Shaping a nanobody against an RCK C-terminal domain-containing protein

A sheet that mixes greasy side chains with acids and bases poses a chemical problem: a binder must cover the nonpolar surface without stranding charges away from water. The target here, an RCK C-terminal domain-containing protein from Planctomycetota, presented such a site. All structures and binding changes described were computed predictions, not observations.

Target sequence: MSEIKESDLPSIGKKFTLELDSNDKLVIVIHFSGEREVFKFTKDSDEPISVTRLTDEEARQIGAILAGTYFQPVIEEKQKLMMKNVTMEWIKVTPDSLLANKKIEELDIRKMTGVSITTIIRGETVLPNPPPHEVIKPHDTIIIIGNNEQIKNFISTFDIKQPVENDRQ

Starting nanobody: QVQLQESGGGLVQPGGSLRLSCAASGFTFSLSLMSWVRQAPGEGREWVSSISVGSRLRYYADSVKGRFTIARDNVKNTLYLLMDSLKSDDTAVYYCARLNLLKDEFDSWGQGTQVTVSS

Predicted starting complex, target first:
Amino acid sequence: MSEIKESDLPSIGKKFTLELDSNDKLVIVIHFSGEREVFKFTKDSDEPISVTRLTDEEARQIGAILAGTYFQPVIEEKQKLMMKNVTMEWIKVTPDSLLANKKIEELDIRKMTGVSITTIIRGETVLPNPPPHEVIKPHDTIIIIGNNEQIKNFISTFDIKQPVENDRQ
Amino acid sequence: QVQLQESGGGLVQPGGSLRLSCAASGFTFSLSLMSWVRQAPGEGREWVSSISVGSRLRYYADSVKGRFTIARDNVKNTLYLLMDSLKSDDTAVYYCARLNLLKDEFDSWGQGTQVTVSS
């Protein structure tokens, strides 16, 4: 995490120095007029290699963009951690399945297993977010979501064969 | 290395005018904040004026506002101080100085040029 140093430039304004992860430095002079001068220094020199001048308005606009006011990307590592224990499985509903010809609400799936059905695939039709009154039919493929233990409990509770296997040849 | 050379001082009557020049070399003048500092006999150094990199922002000590004008020529690497309405209190050696933004100090000075205002 970079450290910001602040100092006064008497009669000129205020200065902020930011050391970047590269060990280069940005020095920002905010003049009493409101204009900014942004200097870049390489790690091995006390002479700047560039300067960018900004009006007060331009600085505020750039600051808003940099602060994520208009766009804030999601940090990928947090997403990976949140998804670490989430698994999706494709389950083929056979005619003799305990799921067959039952409404989703009748099976009490979430309460018994913690698993959610996200999708029913029926022939060429895809039914996302099926409502509780939807009937699961023979030959449907359902997509379920849960952690590994919840999915194992689902498979055990409803006596499901192994998840759908990809063809190989 | 860094070199600053002031010129243009001299003897002048009260109310007179002078133009000081400072030739700079050995650093990137166009990226540097530049200042004039003066030292009267028996006194410490007193900041007089500073100018921004782009020449648009000019700063002055209260004692010289309205009488002095700082300017720079980034093509010729030269700093100027135009002094009008000179007073005896302006008598000093005038130095051109570069501000080091990483150290918060003037790190390069010229030899100075004498300005004497006497009646």

Numbering is sequential along each chain, not an antibody scheme. Swapped residues are the binder's, and the partners they touch are the target's. Each design was built on the best so far, called the reference, and compared with it.

The first design combined Ser52→Gly, Val53→Ala and Gly54→Ala in CDR2 with Asp104→Asn in CDR3. Val53 had touched Glu37 and Phe39, and Asp104 had formed a salt bridge with Lys15. The set was predicted to be harmless but no help, and was not kept. Ala54 reached Val51 and Asn104 hydrogen-bonded to Lys15, so new contacts may have offset the lost charge pair.

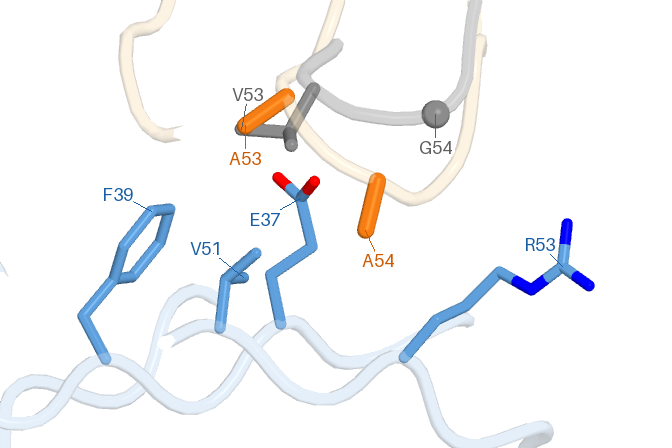
Val53→Ala and Gly54→Ala, with old side chains gray, new ones orange, and target Glu37, Phe39 and Val51 blue. In every panel, a dashed line is a polar contact in that particular model; the text goes by what most predictions agree on, which may be fewer bonds.

The next design carried Val53→Lys, Arg56→Tyr, Leu102→Val and Asp107→Tyr. Leu102 had rested on Phe41 and Asp46, while Arg56 and Asp107 sat near like charges. It came out far behind in the prediction. No reliable bound arrangement emerged, leaving the cause unclear.

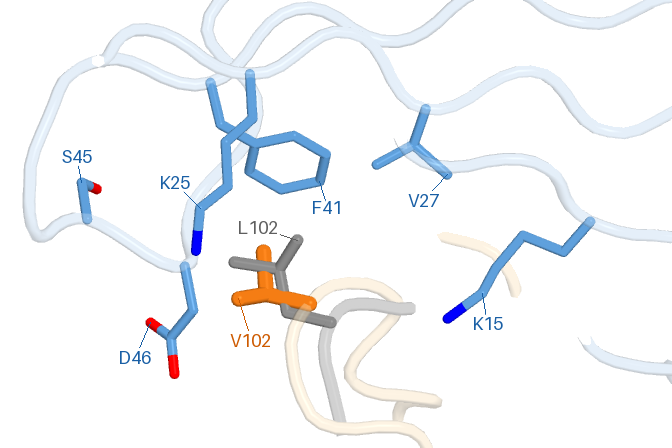
Leu102→Val beside target Phe41 and Asp46.

Tyr59→Arg was paired with Leu101→Asn. Tyr59 had hydrogen-bonded to His31, and Leu101 had covered Val27, Phe39 and Phe41. The pair was computed to be strongly unfavorable. The binder could not be placed with confidence, perhaps partly because an amide suits that greasy patch poorly.

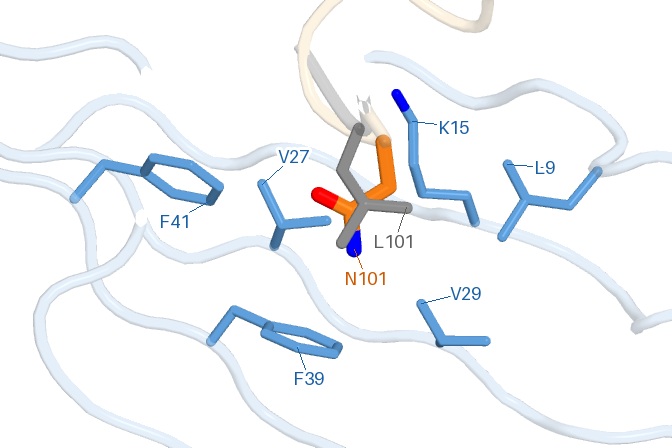
Leu101→Asn among target Val27, Phe39 and Phe41.

Val53→Ala returned alongside Arg56→His. The valine had lain against Glu37 and Phe39, and the arginine near target Arg53. The modelled interaction got stronger, and this became the reference. Ala53 kept Phe39 and a backbone hydrogen bond to Glu37, while His56 bonded to Glu35 and leaned on Arg53. Relief of charge repulsion plausibly contributed.

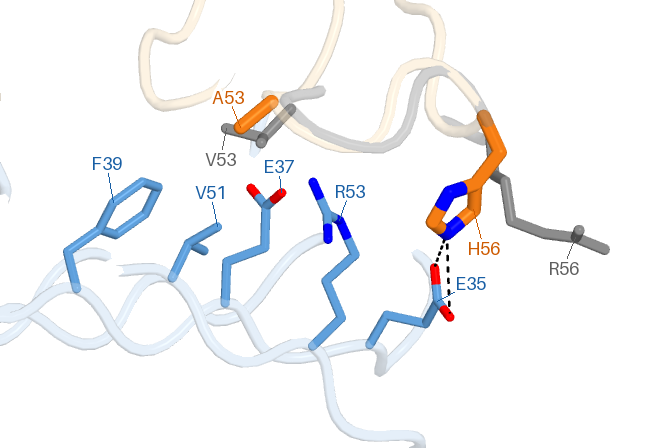
Val53→Ala and Arg56→His with target Glu35, Glu37, Phe39 and Arg53.

Ser32→Tyr and Leu33→Ile in CDR1 came with Gly54→Ala and Asp104→Thr. Ser32 had lacked a lasting partner, Leu33 had touched Phe39, and Asp104 had engaged Ser7 and Lys15. The design came out ahead in the prediction and was carried forward. Tyr32 lay against Glu47 and Pro48, Ala54 met Val51, and Thr104 hydrogen-bonded to Lys15. Added packing may have outweighed the loss of salt bridges to Lys15 and Glu47.

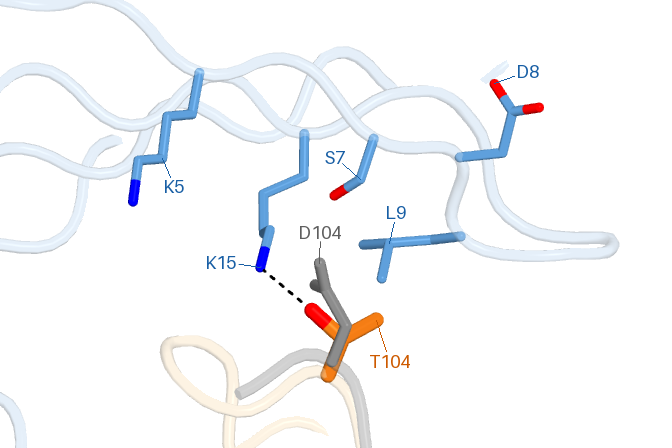
Asp104→Thr near target Ser7 and Lys15.

Tyr32→His, Leu57→Lys, Asn100→Tyr and Leu102→Phe followed. Leu57 had touched His31, Ser33 and Glu35, and both Asn100 and Leu102 had met Asp46. The set was predicted to be very harmful. Tyr100 and Phe102 kept their partners, but Lys57 lost His31, and binder Leu101 left Leu9 and Val29. The bulkier rings may have shifted CDR3.

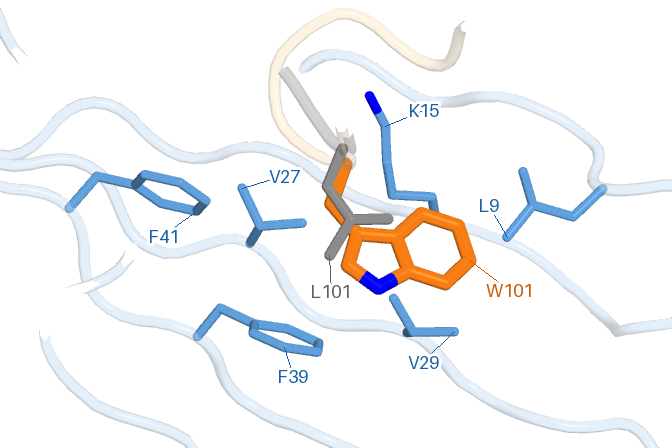
Leu101→Trp among target Leu9, Val27, Val29 and Phe39.

Correction of order is needed here, since that view belongs to the design that preceded this one, Ala53→Tyr with Leu101→Trp. Both old residues had touched Phe39. That pair scored far below the same reference in the prediction and gave no dependable structure, suggesting too little room for one or both rings. Neither design was kept.

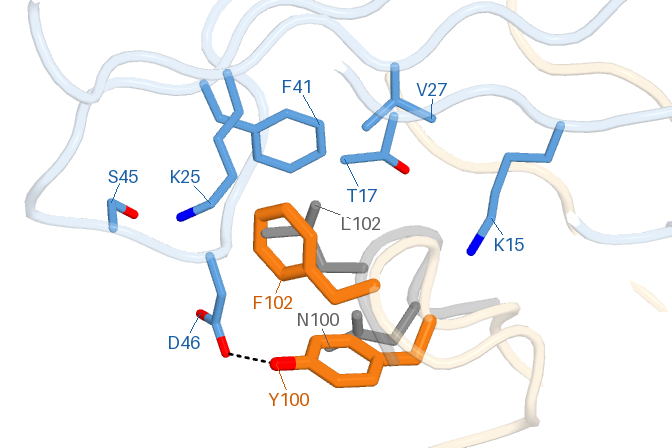
Leu102→Phe and Asn100→Tyr near target Lys25, Phe41 and Asp46.

Another design made Ile33→Met, Ser50→Gly, Leu57→Val and Leu101→Ala. Binder Ser50 had touched Ile12, and Leu101 had spanned Leu9, Val27, Val29 and Phe39. The modelled interaction got weaker. Gly50 lost Ile12, and Ala101 kept its backbone bond to Lys15 but otherwise reached only Phe39, probably leaving the patch underfilled.

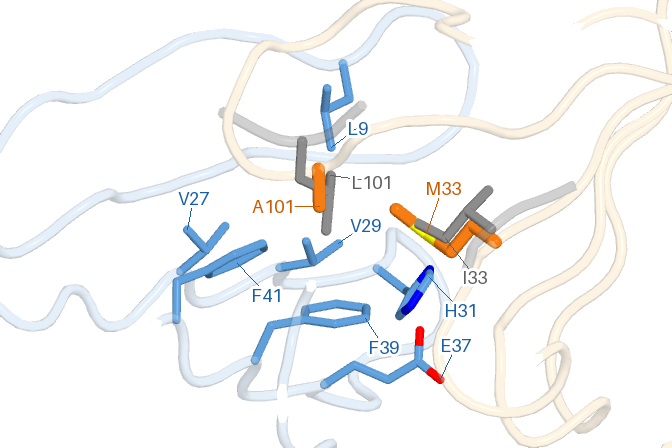
Leu101→Ala and Ile33→Met with target Val27, Val29 and Phe39.

Ser30→Met, Ala53→Phe, Ser55→Arg and Leu101→Met were tried together. Ala53 and Ser55 had both hydrogen-bonded to Glu37 through their backbones. The result was computed to be unfavorable. Both bonds disappeared, and Met101 retained only Phe39 of the nonpolar patch, suggesting that shape mattered as well as greasiness.

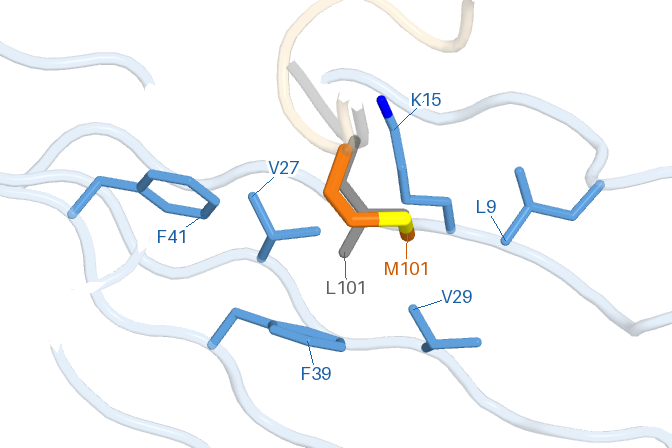
Leu101→Met among target Val27, Val29 and Phe39.

Leu31→Thr accompanied Ala53→Met. Leu31 had stretched along target Pro48 through Val51, and Ala53 had met Phe39 and Val51. The prediction put this design far behind. Thr31 lost Ile49 and Ser50, Met53 lost Phe39, and binder Ala54 gave up its bond to Glu37. Reduced coverage and a displaced CDR2 could both have contributed.

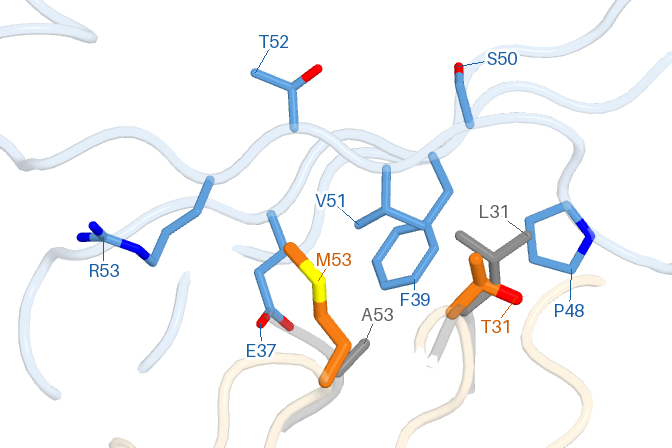
Leu31→Thr and Ala53→Met with target Glu37, Phe39, Pro48 and Val51.

Ala54→Asn came with Tyr59→Gln. The alanine had touched Val51, and the tyrosine Ile12 and His31. The modelled interaction got much weaker. Asn54 traded Val51 for Arg53, while Gln59 only grazed Ser11 and Ile12 and made no bond to His31, probably lacking the ring's reach.

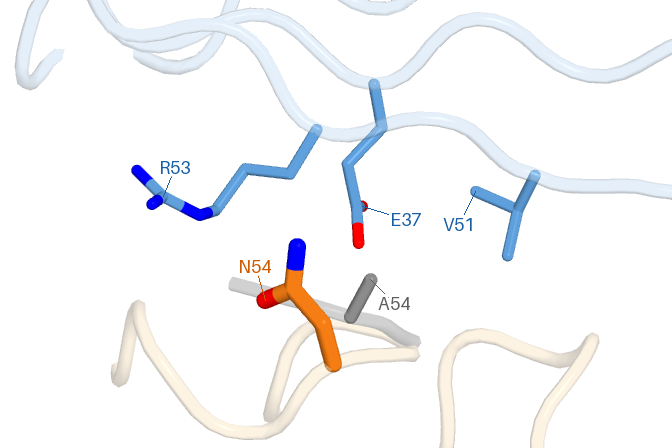
Ala54→Asn near target Glu37, Val51 and Arg53.

Ala54→Glu was then paired with Tyr59→Gln, starting from the same contacts. This too was computed to be strongly unfavorable. Glu54 preserved the contacts with Glu37 and Val51, which points toward the shared loss of tyrosine without proving it.

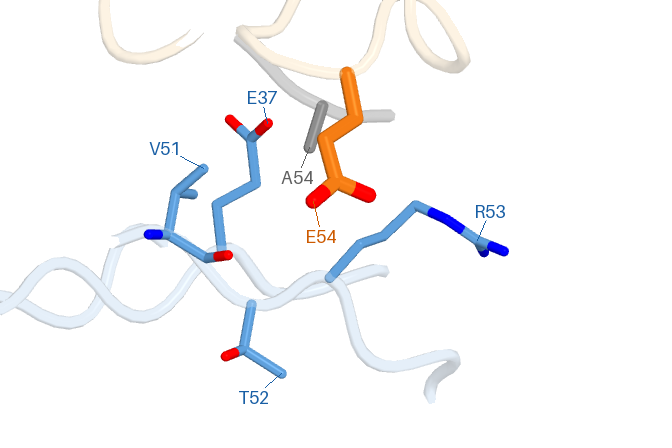
Ala54→Glu near target Glu37, Val51 and Arg53.

Tyr32→Phe, Ser52→Arg, Ala53→Thr and Ala54→Leu came next. Ser52 had only brushed His31 and Glu37, while both alanines had touched Val51. The design scored far below the reference in the prediction. Arg52 formed salt bridges with Glu35 and Glu37 but approached target Arg53, and Leu54 lost the backbone bond to Glu37. Crowding and repulsion may have outweighed the new charge pairs.

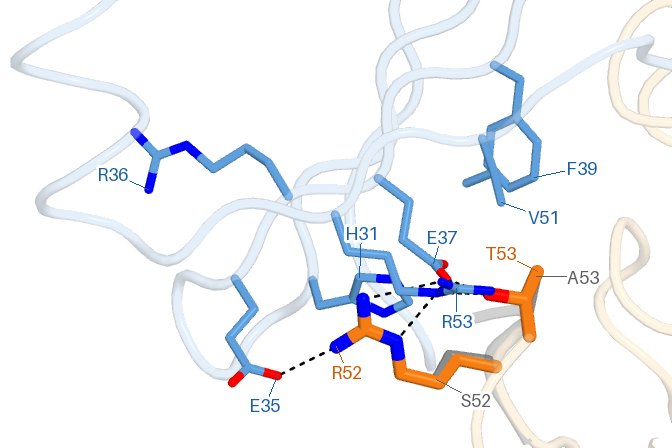
Ala53→Thr and Ser52→Arg with target Glu35, Glu37 and Arg53.

Leu31→Met, Ala53→Asn, Tyr59→Trp and Leu102→Phe changed residues whose partners had included Pro48, Phe39, His31 and Phe41, respectively. The set was predicted to be very harmful. Without a trustworthy model of the complex, no single swap could be blamed.

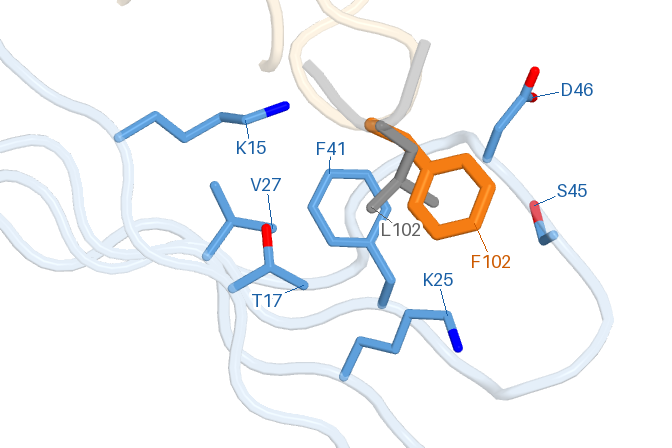
Leu102→Phe beside target Lys25, Phe41 and Asp46.

Ser52→Ala, Ser55→Pro, Thr104→Asn and Phe106→Tyr were combined. Ser55 had bonded to Glu35 and Glu37, and Thr104 to Lys15, while the others made little or no contact. The set was predicted to be helpful and became the reference. Asn104 held Lys15 and binder His56 regained Glu35, but Pro55 and Tyr106 had no stable partners. The contacts do not explain the gain, though proline may have stiffened CDR2.

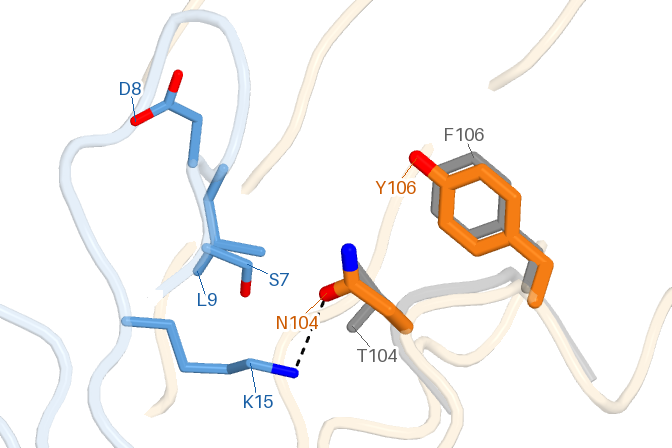
Thr104→Asn and Phe106→Tyr with target Ser7, Asp8 and Lys15.

Ala54→Gly and His56→Arg restored starting residues. Ala54 had bonded to Glu37, and His56 had engaged Glu35 and Arg53. The design came out behind in the prediction. Gly54 kept its bond, but Arg56 made no lasting contact, consistent with a positive charge being unwelcome near target Arg53.

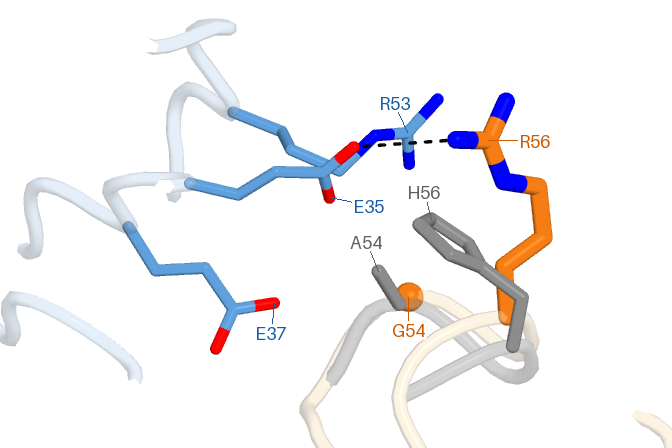
Ala54→Gly and His56→Arg with target Glu35, Glu37 and Arg53.

The best design therefore carried Ser32→Tyr, Leu33→Ile, Ser52→Ala, Val53→Ala, Gly54→Ala, Ser55→Pro, Arg56→His, Asp104→Asn and Phe106→Tyr. It came out far ahead of the start in the prediction, with moderate confidence in its interface.

Final sequence: QVQLQESGGGLVQPGGSLRLSCAASGFTFSLYIMSWVRQAPGEGREWVSSIAAAPHLRYYADSVKGRFTIARDNVKNTLYLLMDSLKSDDTAVYYCARLNLLKNEYDSWGQGTQVTVSS

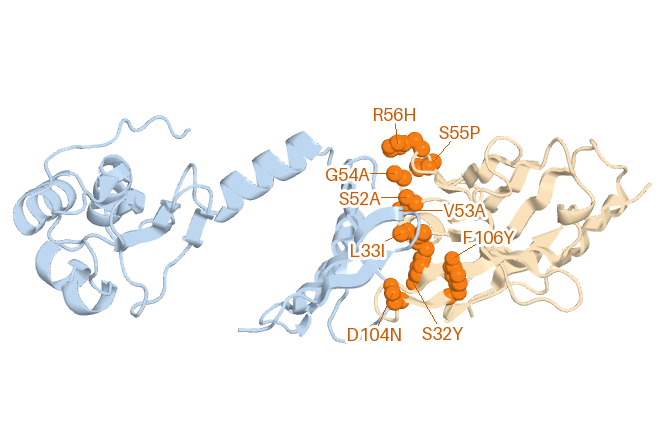
The final complex, with the target pale blue, the binder pale orange and changed side chains as orange spheres.

The predictions favor a binder with leucine at 101 over target Val27, Val29 and Phe39, leucine at 31 along target Pro48 through Val51, and tyrosine at 59 reaching target Ile12 and His31. They also favor alanines at 53 and 54 with backbones bonded to target Glu37, histidine at 56 beside target Glu35, tyrosine at 32 over target Pro48, and leucine at 102 against target Phe41. A neutral hydrogen-bonding residue at 104 sufficed for target Lys15. Because swaps always came in groups, these preferences are inferences. On that basis, the predictions argue against bulk at binder positions 52 to 54, arginine near target Arg53, and giving up close nonpolar packing for extra salt bridges.